Mutating a nanobody against an HTH asnC-type domain-containing protein

The target, an HTH asnC-type domain-containing protein: MAQELDAVDARILDIIQHDAGLSVAEIADRVGLSSSPCWRRIKRMEEAGFITGRVTLLDNNSLGLNFEVMASVKLALPSRENLDAFEQMVQAWPEVIECMTVTGAVDYMIHIITTDMHAYDNFLRDNLLGSALVSDVQSRIVIRVAKRTTALPLDLVEDIKKPASA

The starting nanobody, numbered sequentially along its chain: EVQLVESGGGLVQAGGSLRLSCAASGFTFSEAIMGWYRQAPGKQRVVVASISSRGSTFYPDSVKGRFTISRDNAKNTVYLQMNSLKPEDTAVYYCAKGADYDEPGVHWGQGTQVTVSS

Predicted structure:
């Protein structure tokens, strides 16, 4: 729940999620604060876990990482122990950039990026199918990415818009 | 037709060792991923080791450092060396062949009983 955040906090988060390279002074100016109280709000939000990190976003196509797959994975025996084992293996696979448990007929949806189909085939045979845990993989090759953003829709969270406490 | 036959189970005292073997036929062994699972009474069958066609291995923390999976492609055989055995290792141990493109699903052997007495 975002019940500990106010409207100024939300504005700061919105600025930061679009441009993390801004100085505290620049952020403060945009939200109508001096630097010290702005810095304290940012620090508080970091300590509370609302801000998890700062990273540079890269264009995978320009870097030759052009083969992108959304794969559904079904485990042979989806016990808690075997799910944990699979997830542990996934942590070691740099080709996998997301791995999510999902509802429905499969256990995971995974997002995989490689250089080409040959590299994907090798990854699939050597790593994903090679775990002895997986009973089936169905690959859906991404043709074109129509939208990709890291920005969260903060306007949907009514509690986050409450006026600042006195 | 995939056939997996386990052997080497038995009764052993805590702290002892056993080596399980699994003779495989009916598929191209050198290209297959192999594994070992175990099922204790009243529990689900869980992975204890796997080995890829290129020799990469995985072990859960409960057995890491005590169990070693290996394969001999010339003999179509996968092994599980189990050292420093504990009573909680008591289970039926199953050899497994992993899925591939042409044959989804994991194939299982009949299992071999391992009993570790205190």
């Amino acid at each position: 729940m975002a019940q500990e955040l106010d409207a100024v906090d939300a504005r700061i988060l919105d600025i930061i999620q679009h441009d993390a390279g801004l100085s505290v002074a620049e952020i403060a100016d945009r939200v109508g604060l001096s630097s010290s109280p702005c810095w304290r709000r940012i620090k508080r939000m970091e300590e509370a876990g609302f801000i998890t990190g700062r990273v540079t976003l890269l264009d995978n196509n320009s870097l030759g990482l052009n083969f992108e797959v959304m794969a559904s994975v079904k485990l042979a025996l989806p016990s808690r122990e075997n799910l944990d084992a699979f997830e542990q293996m996934v942590q070691a696979w740099p080709e996998v950039i997301e791995c999510m448990t999902v509802t429905g007929a499969v256990d995971y949806m995974i997002h995989i990026i490689t250089t080409d189909m040959h590299a994907y085939d090798n990854f699939l045979r050597d790593n994903l199918l090679g775990s002895a845990l997986v009973s089936d993989v169905q690959s859906r090759i991404v043709i074109r990415v129509a939208k990709r953003t890291t920005a969260l829709p903060l306007d949907l969270v009514e509690d986050i818009k409450k006026p600042a406490s006195a | 037709e995939v056939q997996l036959v386990e052997s080497g189970g038995g009764l052993v005292q805590a702290g002892g060792s056993l080596r399980l073997s699994c003779a495989a036929s009916g598929f191209t062994f050198s290209e297959a991923i192999m594994g070992w699972y175990r099922q204790a009474p009243g529990k689900q069958r869980v992975v204890v080791a796997s080995i890829s066609s290129r020799g990469s291995t995985f072990y859960p923390d409960s057995v890491k450092g005590r169990f070693t999976i290996s394969r001999d492609n010339a003999k179509n055989t996968v092994y599980l060396q189990m050292n420093s055995l504990k009573p909680e290792d008591t289970a039926v141990y199953y050899c497994a062949k992993g899925a591939d493109y042409d044959e989804p699903g994991v194939h299982w052997g009949q299992g071999t009983q391992v009993t570790v007495s205190s």

All structures and changes in binding described here were predicted computationally, not measured at the bench.

1. The first mutant changed the nanobody's serine 53 to arginine in CDR2 and glycine 105 to tyrosine in CDR3. Ser53 had grazed target Asp126, and Gly105 had shared a backbone hydrogen bond with target Ser135. With these mutations, binding was predicted to be essentially untouched, so the starting design stayed the baseline. Arg53 formed a salt bridge with target Asp126 and a hydrogen bond to Asn122, but lay against the similarly charged Arg125. Tyr105 lost the backbone bond, so gains and losses may have cancelled.

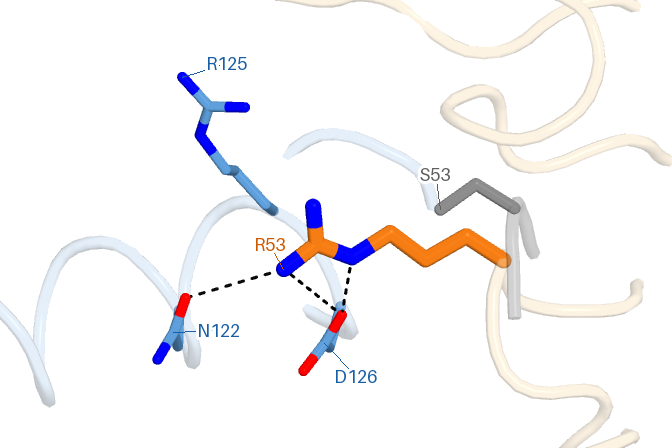
Serine 53 to arginine near target Asn122, Arg125 and Asp126, with the old side chain gray, the new one orange and target residues blue. The close-ups each come from a single predicted structure, whose polar contacts are dashed; a bond that most other predictions lack is treated as absent in the text.

2. Isoleucine 33 to tyrosine, in CDR1, was paired with serine 53 to asparagine. Ile33 had rested on target Gly130 and Ala132, while Ser53 had brushed Asp126. Predicted binding was enhanced, and this mutant became the baseline. Tyr33 lay against target Arg125, Leu129 and Gly130 and hydrogen-bonded to the arginine, which Asn53 only skimmed. Nanobody Asp100 gained a salt bridge to that arginine, and Ser52 met target Gly130. The tyrosine looked the likelier contributor, though it was not tested alone.

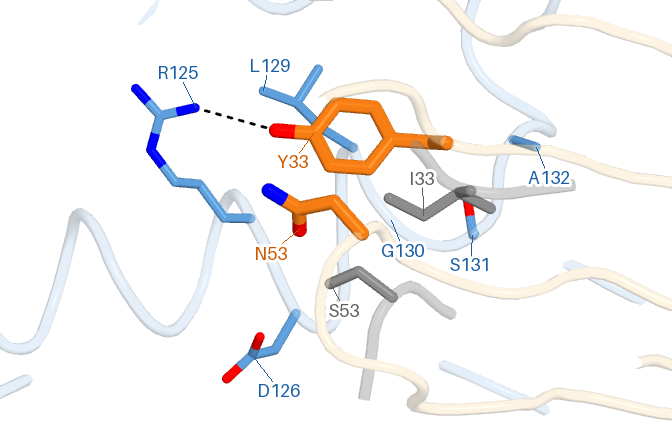
Isoleucine 33 to tyrosine and serine 53 to asparagine, near target Arg125, Asp126, Leu129 and Gly130.

3. In CDR2, isoleucine 51 went to threonine and serine 56 to aspartate. The old residues had lightly touched target Gly130 and Asp126, respectively. Modelled target engagement was reduced relative to the baseline. Both light contacts persisted, but Arg54 lost a hydrogen bond to target Asn122, and Tyr33's bond shifted to the backbone of target Arg125. Placing a carboxylate near another, or weakening the nanobody's own packing at position 51, could have been responsible.

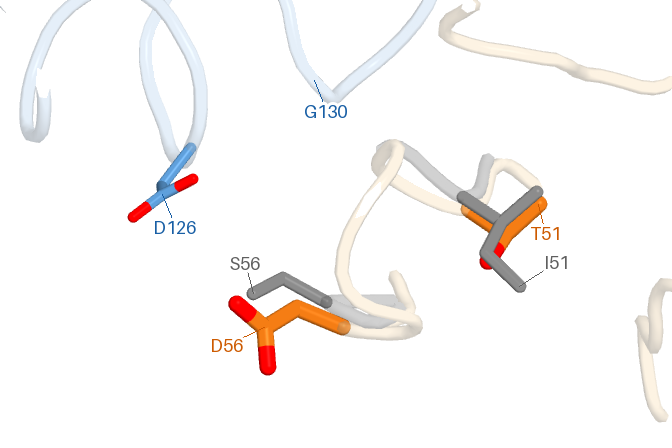
Isoleucine 51 to threonine and serine 56 to aspartate, beside target Asp126 and Gly130.

4. This CDR1 mutant returned tyrosine 33 to isoleucine and changed methionine 34 to isoleucine. Tyr33 had engaged target Arg125, Leu129 and Gly130, and Met34 had just reached Ala132. Interaction was predicted to be disfavoured. Ile33 covered target Leu129, Gly130 and Ala132 but not Arg125, which also lost its salt bridge with nanobody Asp100. Ile34 kept its marginal contact, so releasing the arginine was a plausible cause.

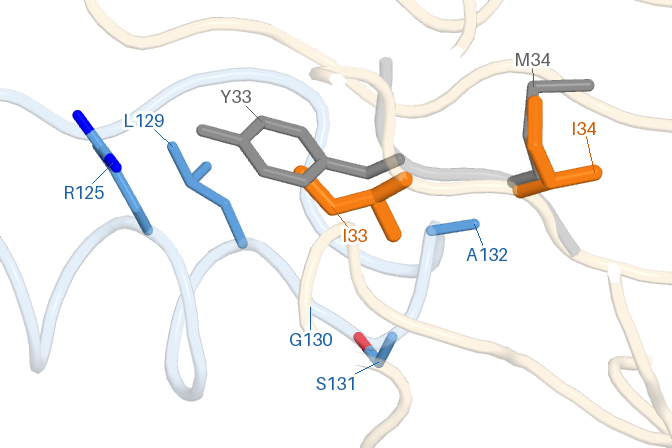
Tyrosine 33 to isoleucine and methionine 34 to isoleucine, with target Arg125, Leu129, Gly130 and Ala132.

5. Arginine 54 to histidine in CDR2 came with tyrosine 101 to histidine in CDR3. Arg54 had formed a salt bridge with target Asp126 and a hydrogen bond with Asn122. Tyr101 had bonded to target Asp121 and lain across Leu124, Arg125 and Leu129. The computed result was a loss of binding relative to the baseline. His54 hydrogen-bonded to target Asp126 without a salt bridge, and His101 retained only target Arg125. Either shorter side chain could have accounted for the loss.

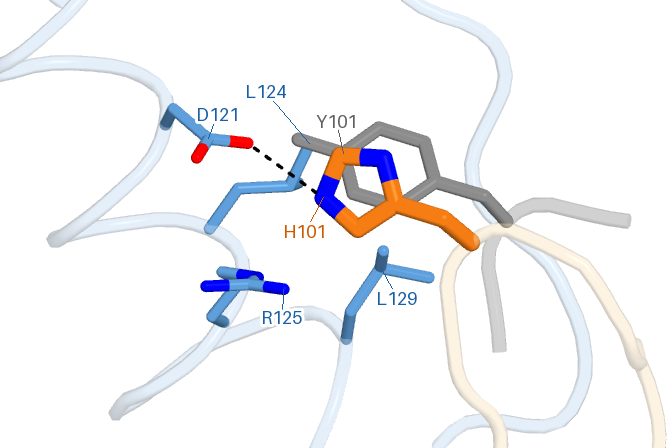
Tyrosine 101 to histidine, with target Asp121, Leu124, Arg125 and Leu129.

6. Serine 52 to aspartate in CDR2 and valine 106 to tryptophan in CDR3 replaced residues that had sat against target Gly130 and Ala76, respectively. The modelling suggested that the pair severely hindered recognition. The nanobody could not be placed reliably, leaving no contacts to interpret. A buried charge or excess bulk remained only guesses.

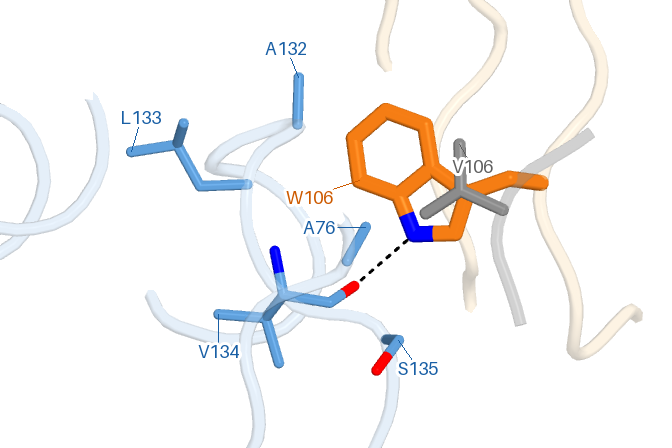
Valine 106 to tryptophan, with target Ala76 and Ala132 through Ser135.

7. Tyrosine 33 to glutamine was combined with glycine 105 to asparagine. Tyr33 had contacted target Arg125, Leu129 and Gly130, and Gly105 had bonded to the backbone of target Ser135. If these mutations were made, the prediction ran, binding would be compromised. Gln33 still touched target Leu129 and Gly130 and bonded to the Arg125 backbone, but nanobody Asp100 lost its salt bridge and Asn105 made no lasting contact. Glycine may have allowed a backbone geometry that suited the target strand.

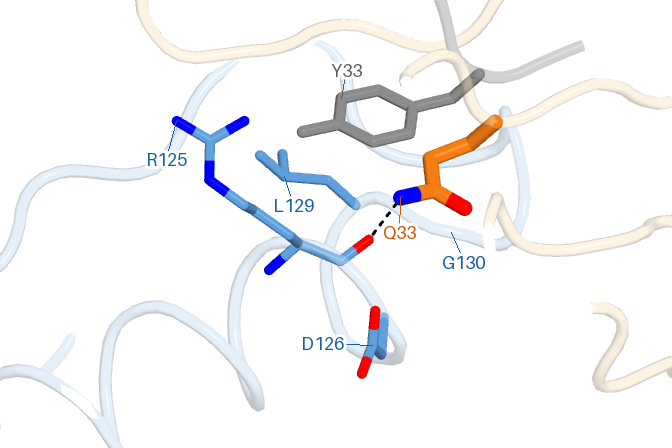
Tyrosine 33 to glutamine, near target Arg125, Asp126, Leu129 and Gly130.

8. Here phenylalanine 58 to leucine, in CDR2, was examined with tyrosine 101 to histidine. Phe58 had covered Ala85, Gln88 and Met89 on a target helix, while Tyr101 had spanned target Asp121, Leu124, Arg125 and Leu129. Predicted binding was greatly diminished. Leu58 reached only target Met89 and Ser131, and His101 only Leu124. Shrinking both aromatic side chains probably removed too much packing, although their shares could not be separated.

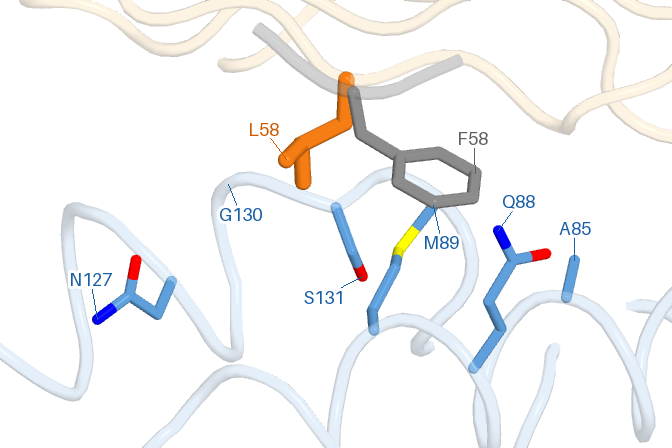
Phenylalanine 58 to leucine, with target Ala85, Gln88, Met89 and Ser131.

9. Arginine 54 to serine accompanied threonine 57 to alanine in CDR2. Arg54 had held target Asn122 and Asp126, whereas Thr57 had no consistent partner on the target. The expected effect on engagement was a reduction from the baseline. Ser54 scarcely reached target Asp126, and the bonds from nanobody Tyr33 and Asp100 to target Arg125 disappeared. That polar network may have loosened, though an effect of Ala57 on the loop was also possible.

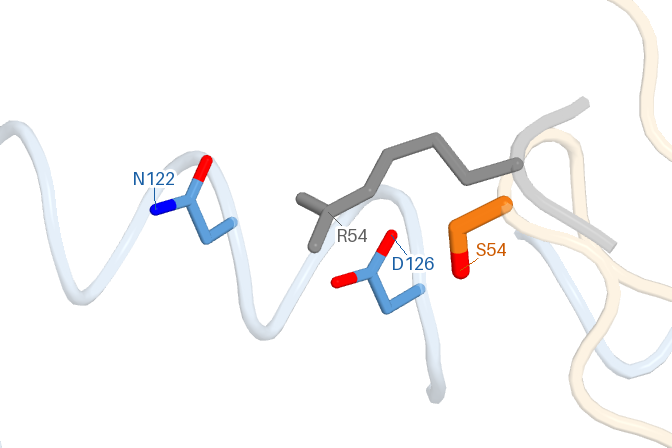
Arginine 54 to serine, beside target Asn122 and Asp126.

10. Serine 56 to arginine was tried with glycine 98 to tyrosine in CDR3. The original residues had made glancing contacts with target Asp126 and Ala132, respectively. In this mutant, interaction was predicted to be strongly disfavoured. No dependable arrangement of the complex emerged, so contacts could not explain the result. There may have been no room for a ring at position 98.

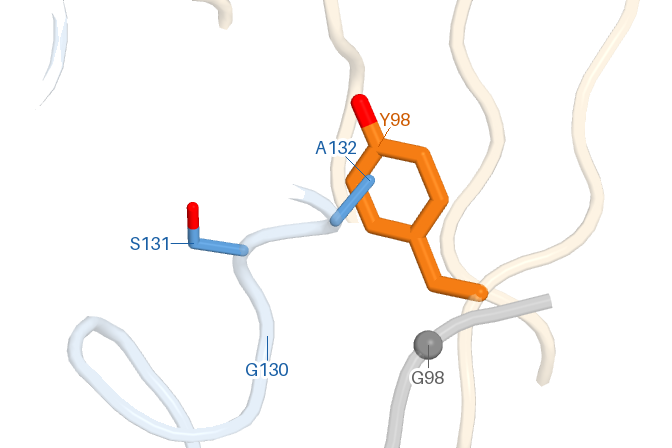
Glycine 98 to tyrosine, with target Gly130, Ser131 and Ala132.

11. Serine 52 went to asparagine, and asparagine 53 back to serine. Ser52 had leaned on target Gly130, and Asn53 had skimmed Arg125. The predicted result for binding was a gain, and both mutations entered the baseline. Asn52 kept the contact with target Gly130 and added a hydrogen bond to the Asp126 backbone, while Ser53 made no stable contact. The amide's longer reach offered the simplest explanation, although the reversion might also have helped.

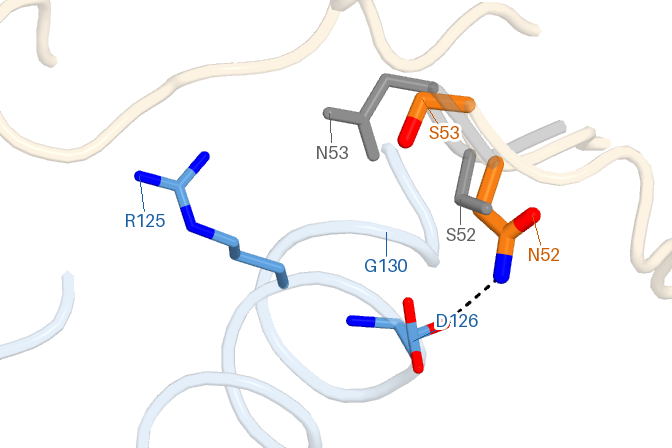
Serine 52 to asparagine and asparagine 53 to serine, near target Arg125, Asp126 and Gly130.

12. Tyrosine 33 to glycine was made alone. In this baseline the ring had rested on target Arg125, Leu129 and Gly130, without its earlier hydrogen bond. The modelling suggested enhanced recognition, and Gly33 was carried forward. It merely brushed target Gly130 and Ala132. Nanobody Tyr101 gained packing against target Asp121, while nanobody Asp61 lost a hydrogen bond to target Gln88. These contacts did not readily explain the gain; perhaps removing the side chain let neighbouring loops settle more comfortably.

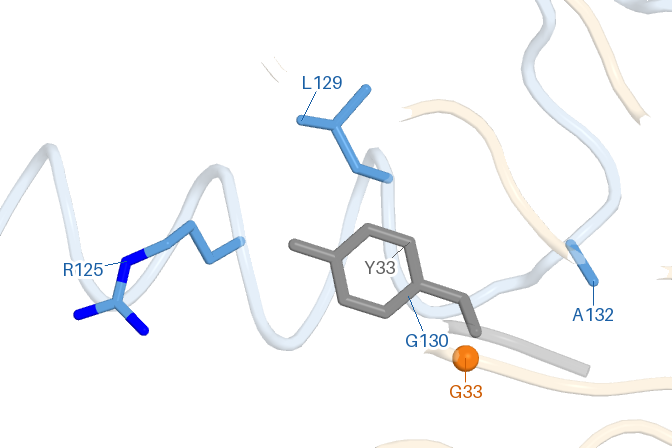
Tyrosine 33 to glycine, with target Arg125, Leu129, Gly130 and Ala132.

13. Glycine 33 to leucine was paired with glycine 105 to asparagine. Gly33 had grazed target Gly130 and Ala132, and Gly105 had bonded to target Ser135. With both mutations, binding was expected to be badly compromised. Leu33 contacted target Asn127, Gly130 and Ser131, but Ser50 lost its bond to the target Ser131 backbone and Asn52 came off Gly130. Neither Asn105 nor nanobody Ala99 held target Ser135. Both CDR2 and CDR3 seemed to have been unseated.

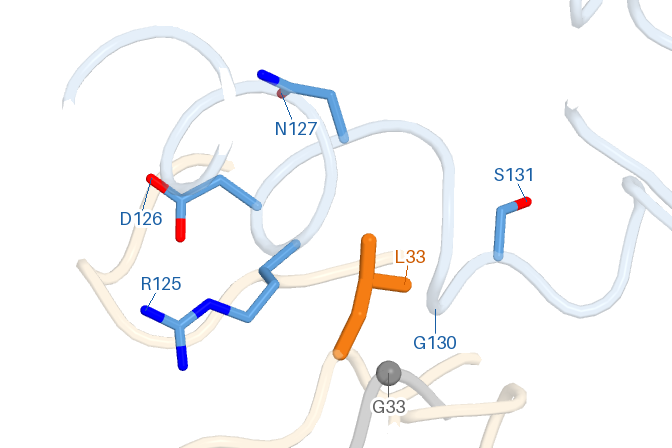
Glycine 33 to leucine, near target Asn127, Gly130 and Ser131.

14. Glycine 33 to aspartate was examined by itself, again replacing the light contact with target Gly130 and Ala132. Computed binding was sharply diminished. Asp33 pressed on target Gly130, and Tyr101 lost its packing against target Asp121 and Leu129. The carboxylate found no salt bridge, so it was probably costly to bury and may also have disturbed the tyrosine.

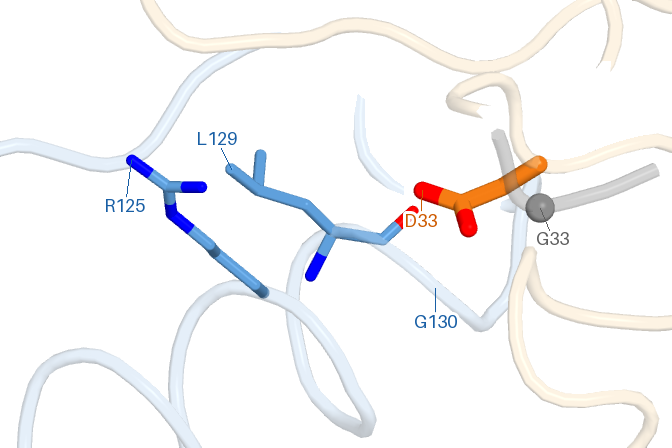
Glycine 33 to aspartate, beside target Arg125, Leu129 and Gly130.

15. This CDR2 mutant combined serine 50 to tyrosine with arginine 54 to histidine. Ser50 had bonded to the backbone of target Ser131, and Arg54 had paired with target Asp126. Predicted engagement fell far below the baseline. Tyr50 touched target Met89, Gly130 and Ser131 and bonded to the backbones of Asp126 and Gly130. His54 replaced the salt bridge with a hydrogen bond, and Asn52 left target Gly130. The contacts hardly explained so large a drop, though the ring may have crowded the loop.

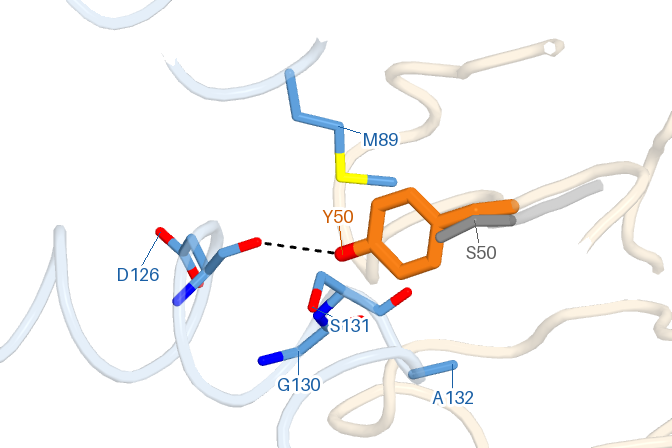
Serine 50 to tyrosine, with target Met89, Asp126, Gly130 and Ser131.

16. Glutamate 31 to aspartate, in CDR1, came with arginine 54 to serine. Glu31 had no regular target contact, while Arg54 had made the salt bridge to target Asp126. Interaction was predicted to be largely unaffected, and the baseline was kept. Asp31 stayed off the target and Ser54 only brushed Asp126, but nanobody Ser53 now hydrogen-bonded to that target aspartate. This bond, together with nanobody Asn52, may have made the arginine more dispensable than in mutant 9.

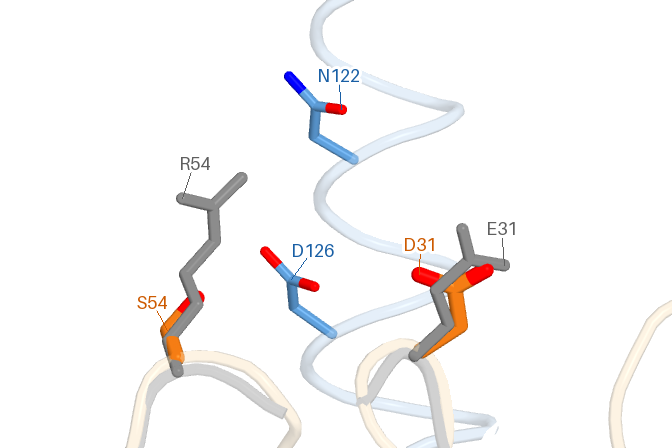
Arginine 54 to serine and glutamate 31 to aspartate, with target Asn122 and Asp126.

17. Glycine 33 to phenylalanine put a ring where glycine had skimmed target Gly130 and Ala132. The modelled result was a large loss of binding against the baseline. Phe33 lay on target Gly130, and nanobody Asn52 lost its contact there, as it had with leucine. The side chains seemed to compete for space. Tyrosine had coexisted with Asn52, possibly because its ring lay toward target Arg125 and Leu129.

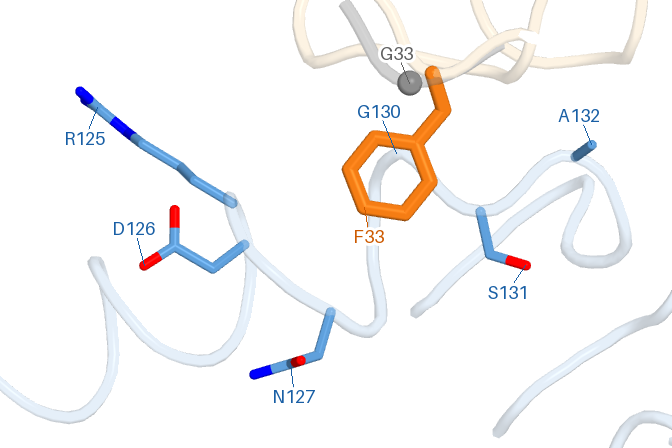
Glycine 33 to phenylalanine, near target Arg125, Gly130, Ser131 and Ala132.

18. Proline 104 to tyrosine changed a CDR3 residue that had rested against Asp136 on a target strand. The modelling suggested little effect on recognition, so the baseline stood. Tyr104 lay against the same aspartate, and its larger ring apparently found nothing further to hold.

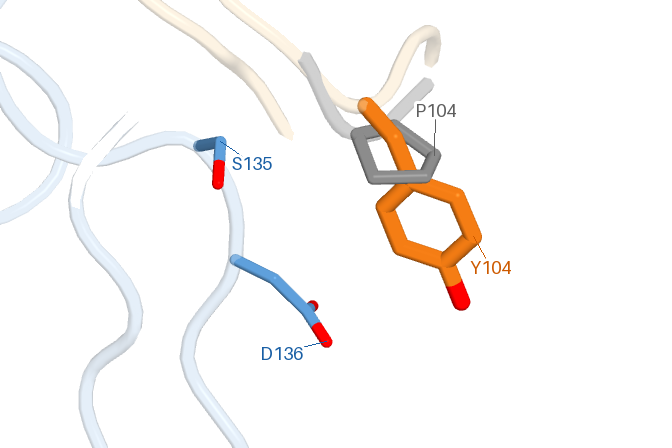
Proline 104 to tyrosine, beside target Ser135 and Asp136.

The best design overall was mutant 12, which was predicted to bind far better than the starting nanobody. Its net mutations were isoleucine 33 to glycine and serine 52 to asparagine.

Its sequence: EVQLVESGGGLVQAGGSLRLSCAASGFTFSEAGMGWYRQAPGKQRVVVASINSRGSTFYPDSVKGRFTISRDNAKNTVYLQMNSLKPEDTAVYYCAKGADYDEPGVHWGQGTQVTVSS

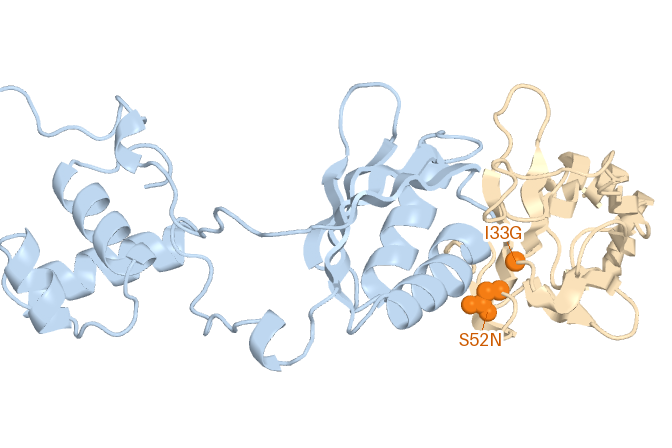
The whole final complex, with the target pale blue, the nanobody pale orange and side chains that differ from the start as orange spheres.

Against this target, the predictions favoured compact nanobody residues facing the target's stretch from Asp126 to Ala132: glycine at 33, with Ser50 and Asn52 hydrogen-bonding to the target backbone. They favoured aromatic residues on either side, with Phe58 on target Ala85, Gln88 and Met89, and Tyr101 on target Asp121, Leu124, Arg125 and Leu129. Of the residues tried at 105, only glycine kept the backbone bond to target Ser135. Nanobody framework residues Tyr37, Gln44 through Val47 and Trp108 also carried the interface, around target Leu77, Asn82 and Leu133, but were never varied.

Arg54 complemented target Asp126, though it appeared replaceable when neighbouring residues bonded there, and position 104 accepted proline or tyrosine. The predictions argued against bulk or negative charge at 33 once Asn52 was present. On the less direct evidence of paired mutations, they also argued against large rings at 50, 98 or 106, aspartate at 52, a charge at 56, and smaller side chains at 58 and 101.